# A Minibinder Against a Flavin Reductase

A phenylalanine on one helix of the target, a flavin reductase from an Acidobacteriota bacterium, stands out at this site: two helices and a loop of a 67-residue minibinder converge on it. All structures here are computed, and each change in binding is a model's judgment of the variant's interface, with nothing measured.

Target sequence: MDEDARRKVLRQVPYGMYVMTAIEEGAPAASTLTWLSQCSFHPPLVMIGIQTNSLMHAAVEKSGAVAVNFLAADQKEIAERFFKPPKVEDRKLHGLSFEPGPVTGAPLLVDLPAWLETRVVEKVKRGDHEVFVCEVAPFRLRAAPPRRDAVELRRLI

Starting binder: SEEDEDGLYTPEQMVLLLKKYLVRENRKAKAAGDEAKIAQIIRDAKDNFDGDPEVVDEAAEEALAAI

Predicted complex (target, then binder):
């Protein structure tokens, strides 16, 4: 089996880059996330691959909830902050305001353009990343104190 | 193009992004006389980038060669 050829082919799959947040023992867990896709409209589902030996995996497994926080195209510097262990100072996570999600409690990075609260509804435990199938929690335009820019990037409307 | 306006990245583009980050942080640590921190910076990136871990390994190898 030519493992190098298979790896090169799989490496042609493009991904977005996001910040994933969850609750771990009363504090935010956070990491960058790339293995995200929508997989259903009704109900609204996403699938998230999370490395099994990570603190984020443990937080999501225990809490059953995870938020996905979206970055604008010019916010790569913000993604870089999340290559480091979560740092909370003055109620900010890596210098970003966050608030508990009204449905799940998962931290929402309210200064970013958009975010999704989700609940885990299924898991696939077959590889070095486990796949969490997550239902997007309902939200209302007036719920949660999102910054106006983030709401406008849309939750889309 | 290599990076599009919609923010999609191939793993190769992610290697480049992570390499740029690691070179910058490793050079700061070296300039501060704290070369032991370089290993910590790389471990932290691996622990906090959730995706293909070989992307971080490749970026780290290239970043170490650049300093």
């Amino acid at each position: 089996m030519d493992e190098d050829a298979r790896r090169k082919v799989l490496r042609q799959v493009p991904y977005g880059m996001y910040v994933m947040t969850a609750i771990e023992e009363g504090a935010p867990a956070a990491s960058t996330l790339t293995w995200l896709s929508q997989c259903s409209f009704h109900p609204p589902l996403v699938m998230i691959g999370i490395q099994t030996n990570s603190l984020m995996h443990a937080a999501v497994e225990k809490s059953g909830a995870v938020a996905v926080n979206f970055l604008a195209a010019d916010q790569k510097e913000i993604a870089e902050r999340f290559f480091k262990p979560p740092k909370v100072e003055d109620r900010k996570l890596h210098g970003l305001s966050f608030e508990p999600g009204p449905v799940t409690g998962a931290p929402l990075l309210v200064d970013l353009p958009a975010w999704l609260e989700t609940r885990v509804v299924e898991k696939v435990k077959r590889g070095d990343h486990e796949v969490f199938v997550c239902e997007v929690a309902p939200f209302r335009l007036r719920a949660a104190p999102p910054r106006r820019d983030a709401v406008e990037l849309r939750r889309l409307i | 193009s290599e990076e599009d306006e919609d923010g999609l990245y191939t793993p190769e583009q992610m290697v480049l992004l992570l390499k740029k980050y690691l070179v910058r942080e490793n050079r700061k640590a070296k300039a501060a006389g704290d070369e032991a921190k370089i290993a910590q910076i790389i471990r932290d990136a691996k622990d906090n980038f959730d995706g293909d871990p070989e992307v971080v390994d490749e970026a780290a190898e290239e970043a170490l060669a650049a300093i």

That phenylalanine is the target's F83. Nearby, the binder's loop between helices 2 and 3 hydrogen-bonds to the backbone of target T32 and T34, while acidic binder residues pair with target R7, R11 and K76. Each step mutates the binder and compares the result with the parent sequence, the best design up to that point.

## The hydrophobic face and the arginine pair

Problem 1. After L18M, how well is the binder predicted to bind?

Solution. Probably better than before. In helix 1, methionine rests against target F83 as leucine did, and its flexible chain may fit the ring more comfortably. Elsewhere, binder E25 gains a salt bridge to target K84, and other contacts come and go. L18M enters the parent sequence.

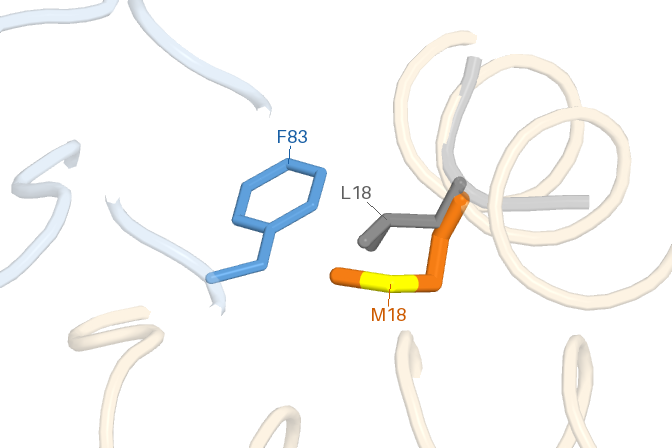
L18M beside target F83, with the old side chain in gray, the new one in orange and the target's residues in blue. Dashes in these pictures mark polar contacts in a single prediction; a bond that most other predictions lack is treated as absent in the text.

Problem 2. Is predicted binding stronger or weaker with E54D?

Solution. Neither; it is about equal. In helix 3, glutamate forms salt bridges with target R7 and R11. The shorter aspartate keeps only R7, which appears to suffice. The parent sequence stands.

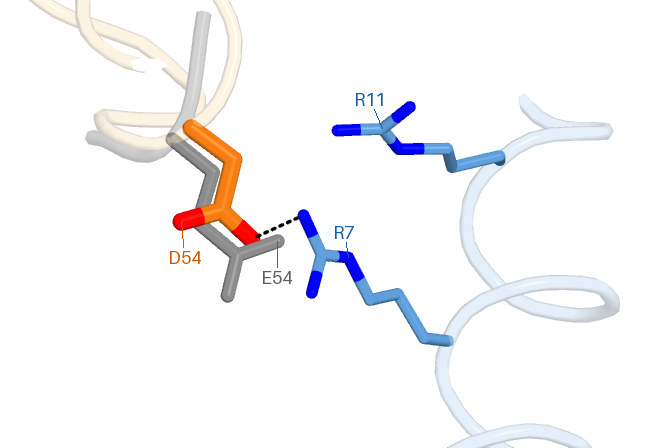
E54D with target R7 and R11.

Problem 3. Would D4S/M14L/L17I be worth keeping for binding?

Solution. Yes, predicted binding improves. Position 4, in the N-terminal loop, goes from grazing target K76 to grazing A73. In helix 1, L14 keeps target T34 but loses M17, and I17 keeps target K76 but loses F83. Binder E3 gains a salt bridge to K76, although the contacts do not show which mutation helps. All three are carried forward.

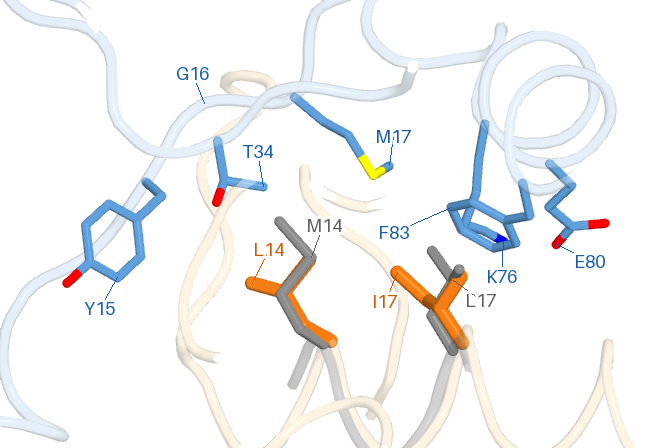
M14L and L17I near target M17, T34, K76 and F83.

## The N-terminal loop and its partners

Problem 4. If E3P/Y9F/E58A is introduced, does predicted binding go down?

Solution. Yes, it drops. P3 loses the salt bridge to target K76, and A58 in helix 3 loses the one to target R11. F9, like tyrosine, lies against target M17 and bonds to the Y15 backbone. The missing charges are a plausible cause, though the missing hydroxyl may also matter. The variant is discarded.

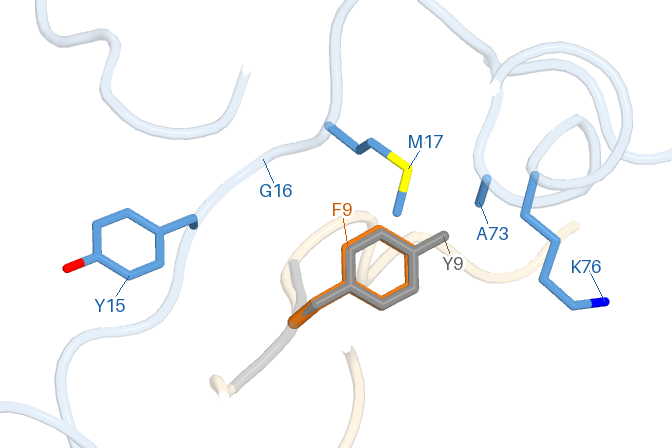
Y9F near target Y15, M17 and K76.

Problem 5. True or false: relative to the parent sequence, Y9V/D44V is predicted to favor binding.

Solution. False; it is expected to disfavor binding greatly. V9 keeps tyrosine's contacts and adds packing with target Y15 and K76. V44, in helix 2, adds target K84 to the aspartate's contact with P85. However, binder E3 and I17 both lose K76, and binder A45 loses its backbone bond to F83. One or both valines may unsettle the surrounding fit, and neither is kept.

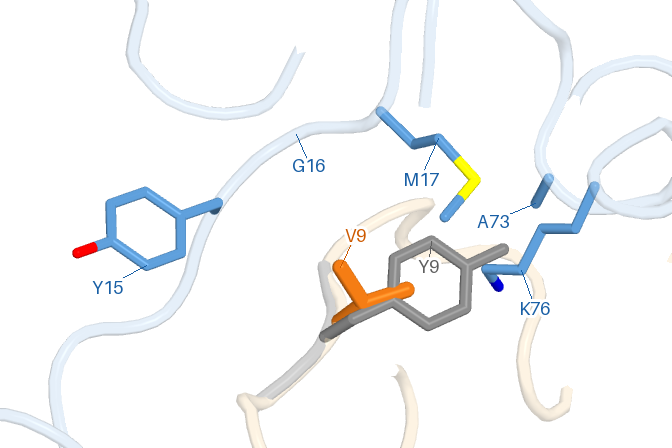
Y9V near target Y15, M17 and K76.

Problem 6. Briefly, what is E5Q predicted to do to binding?

Solution. Essentially nothing. This loop glutamate only brushes target A73 and R155, and glutamine has no lasting contact, so the charge seems dispensable. Binder D52 gains a salt bridge to target R11 without evident benefit. The parent sequence is unchanged.

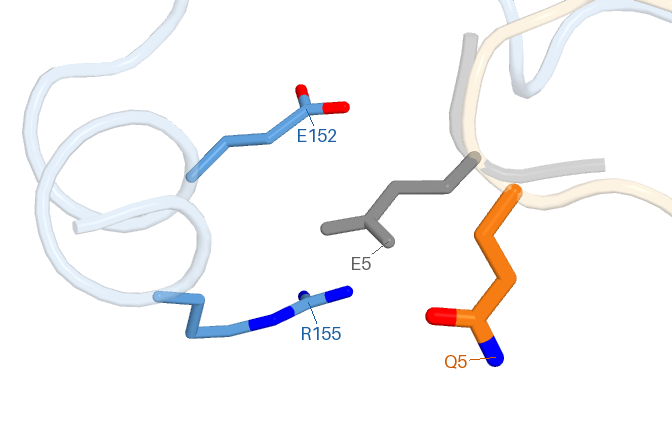
E5Q near target E152 and R155.

## The loop into helix 3 and the flanking positions

Problem 7. After D52P/E54D, what is the expected strength of binding?

Solution. Probably greater than before. The loop aspartate at 52 only skims target R11, T34 and W35, whereas proline nestles against Y15 and W35. D54 keeps both arginine salt bridges. Binder D50 gains a backbone bond to W35, while binder F49 loses F83 and G51 loses its bond to H129.

Proline suits aromatic surfaces and stiffens loops. Since E54D alone was neutral in an earlier parent sequence, P52 is the likelier contributor, though it is not tested alone. Both mutations are carried forward.

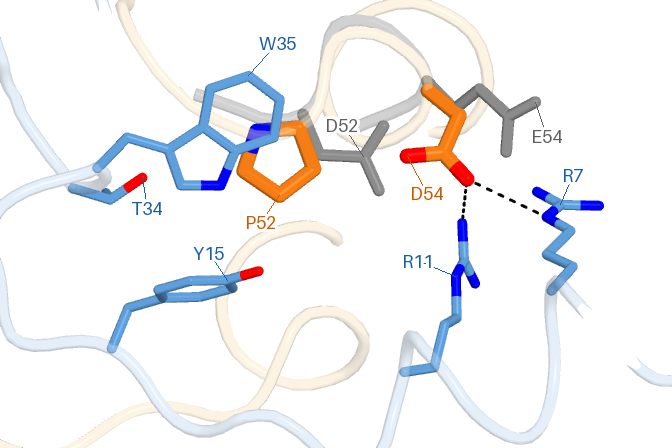
D52P and E54D with target R7, R11, Y15 and W35.

Problem 8. Which word fits the predicted binding of E2D/E35D/K37R, stronger or weaker?

Solution. Neither; it is about the same. Shortening loop residue 2 reduces its packing on target K76 to a light touch. Binder positions 35 and 37, in helix 2, have no stable target contact before or after. Every charge is preserved, which may explain the tolerance. None is kept.

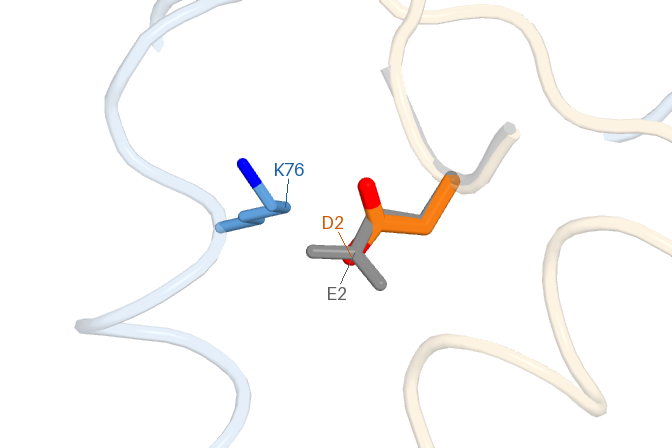
E2D beside target K76.

Problem 9. If E5H/D44H/P53K were adopted, would it be worth keeping?

Solution. No, predicted binding declines. Position 5 remains out of contact, and H44 meets target P85 as aspartate did. The clearest change is at the start of helix 3, where proline lies against target W35 and H129 but lysine merely grazes D128 and H129. That lost packing may be responsible, although D44H could contribute. The parent sequence stays.

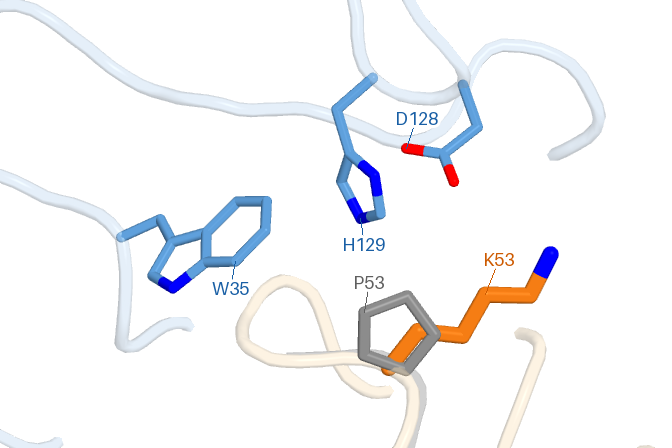
P53K near target W35, D128 and H129.

Problem 10. Does modelled binding go down with D50S/P53G?

Solution. Yes, it falls. Binder D50 reaches deep into the site, contacting target M20, L33 and I50 and hydrogen-bonding to S31 and the backbones of T32, T34, W35 and Q51. Serine keeps L33, T32 and T34 and adds a bond to the G49 backbone, but loses the rest. G53 loses H129 and scarcely reaches W35. Either smaller residue could loosen the fit, and both are dropped.

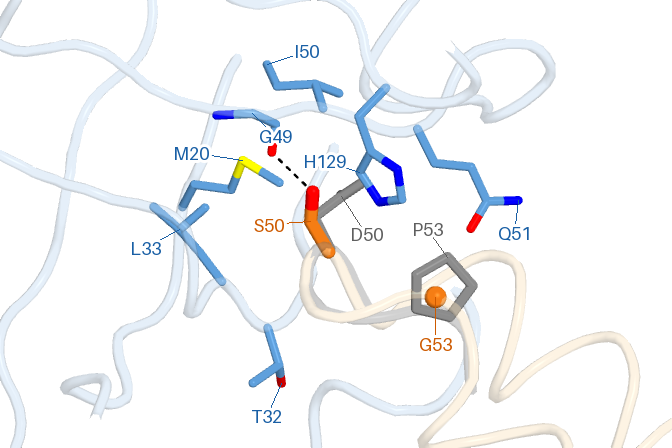
D50S and P53G near target M20, T32, L33, Q51 and H129.

## The charged rim and the outer helix surfaces

Problem 11. True or false: E58D would favor binding in the model.

Solution. False; predicted binding is about unchanged. Aspartate keeps the glutamate's salt bridges from helix 3 to target R7 and R11. Long, flexible arginines can presumably accommodate either acid. E58 remains.

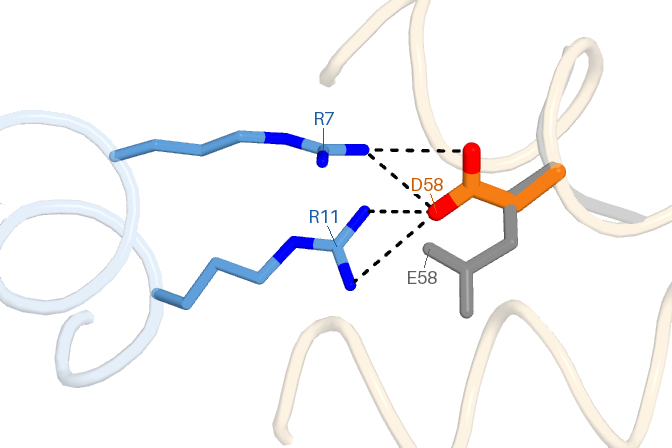
E58D with target R7 and R11.

Problem 12. In short, how does N26A affect predicted binding?

Solution. It has no appreciable effect. Neither asparagine nor alanine at this helix 1 position holds a contact with the target, so the interface has little to gain or lose. N26 stays.

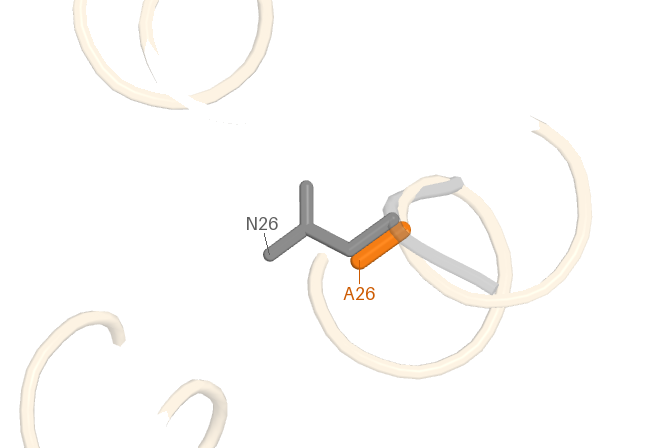
N26A, with no target residue close enough to draw.

Problem 13. After E3D/E12D/A39Q, how well should the binder bind?

Solution. Probably about as well as before. D3 retains the salt bridge to target K76. In helix 1, D12 retains the one to target R11 but loses the glutamate's packing there. Position 39, in helix 2, stays out of contact. Preserving the charge pairs appears sufficient, and the parent sequence stands.

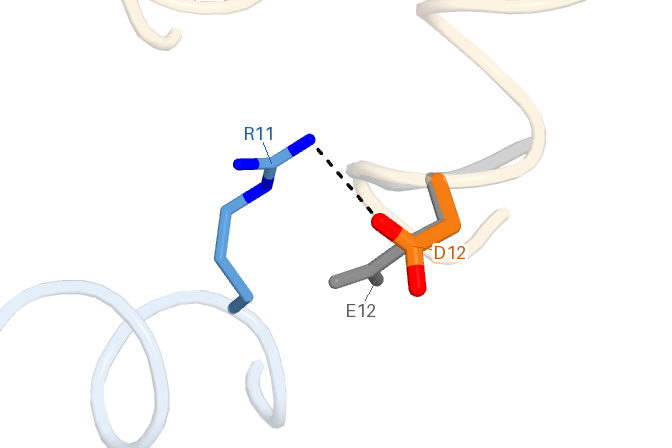
E12D beside target R11.

## The central loop and the surrounding helices

Problem 14. Is A45R/D50T/P52V predicted to bind more strongly or more weakly?

Solution. Far more weakly. In helix 2, R45 leans on target F83 but loses alanine's backbone bond to it. T50 loses the aspartate's hydrogen bonds to target S31, T34 and W35. V52 gives up Y15 and W35 and only brushes T34 and H129. Binder K28 also ends up near target K84, a like charge. Several anchors suffer together, so no single mutation can be blamed. All are discarded.

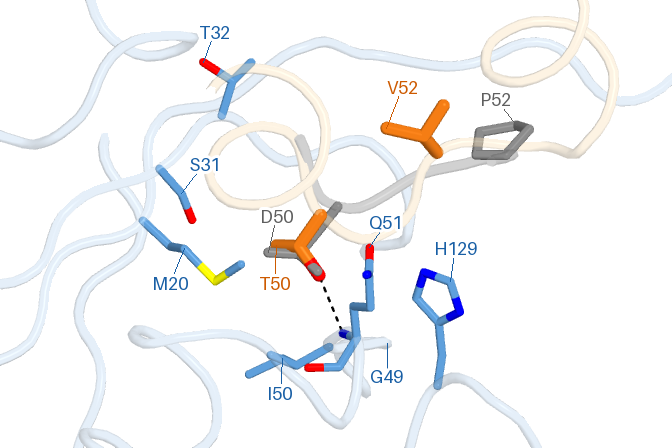
D50T and P52V near target M20, S31, T32, Q51 and H129.

Problem 15. Would E12D alone be worth adopting for binding?

Solution. Not especially; predicted binding barely changes. Aspartate again loses the packing against target R11 and keeps the salt bridge, suggesting that the extra length of glutamate adds little. E12 remains.

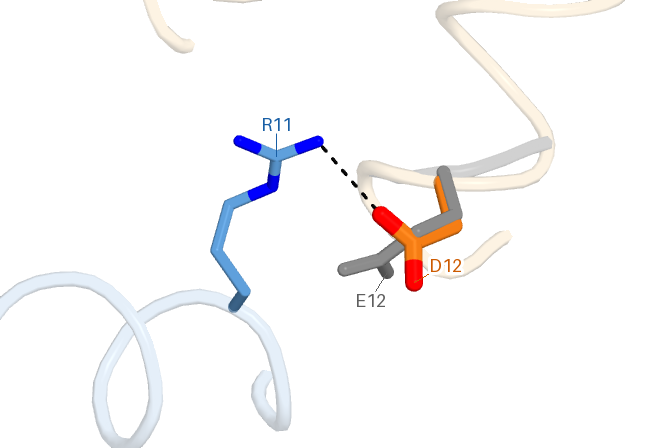
E12D with target R11.

Problem 16. If E5F/G51M is introduced, is binding expected to go down?

Solution. Yes, it drops steeply. Position 5 still has no lasting contact. Loop residue G51 lies lightly against target T34, W35 and H129, while methionine holds none of them. Its binder neighbors suffer too: D47 loses its bond to target Q51, D50 its bond to W35, and P52 its packing on Y15. The loop may need glycine's small size or backbone freedom, though G51M is not isolated. Neither mutation is kept.

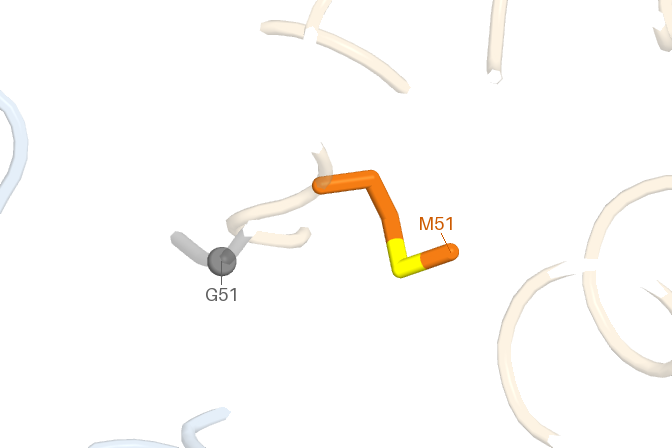
G51M, with the old binder laid onto the new pose and no target residue close enough to draw.

Problem 17. True or false: compared with the parent sequence, E3D/V23T is expected to favor binding.

Solution. False; predicted binding holds steady. D3 preserves the salt bridge to target K76, and position 23 in helix 1 has no stable contact as either valine or threonine. The parent sequence is unchanged.

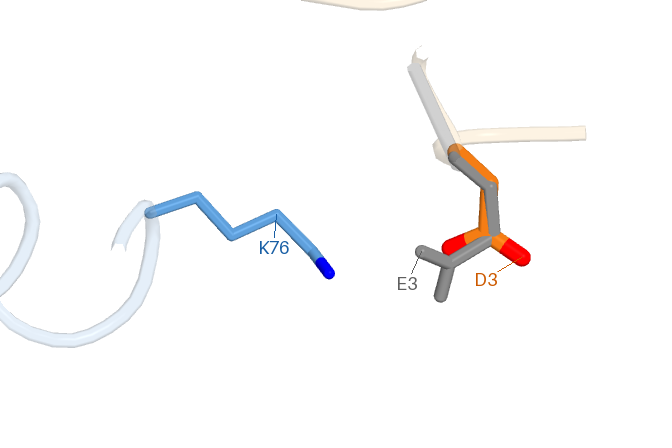
E3D beside target K76.

## The whole interface

The best design comes from step 7 and carries D4S/M14L/L17I/L18M/D52P/E54D. It is predicted to bind far better than the starting binder, with a confidently modelled interface.

Final binder: SEESEDGLYTPEQLVLIMKKYLVRENRKAKAAGDEAKIAQIIRDAKDNFDGPPDVVDEAAEEALAAI

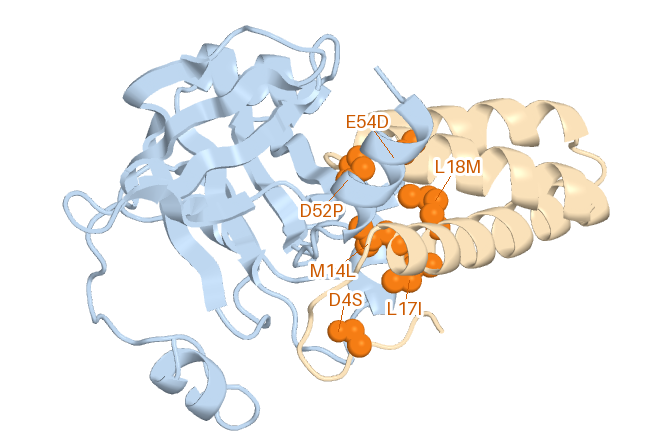
The final complex, with the target in pale blue, the binder in pale orange and the side chains that differ from the start as orange spheres.

The predictions favor a binder loop fitted closely to target residues 31 to 35. Binder D50 supplies the hydrogen bonds, G51 keeps the loop compact, and P52 and P53 rest against target Y15, W35 and H129. Every variant replacing one of these four final residues fares worse, although each carries other mutations too.

Around target F83, the predictions favor methionine at binder position 18, supported by Y21 and the backbone bond from A45. Binder Y9, L14 and I17 extend the packing to target M17, T34 and K76. At the rim, they favor acids at binder positions 3, 12, 54 and 58, facing target K76, R11 and R7, with aspartate and glutamate serving about equally. Binder R24 pairs with target E80, though it is never varied.

Changes tried at binder positions 23, 26, 35, 37 and 39 offer no predicted gain. The combinations to avoid are those that remove rim charges, replace binder Y9 or D44, add bulk at 45 or 51, or disturb the aspartate and prolines of the central loop.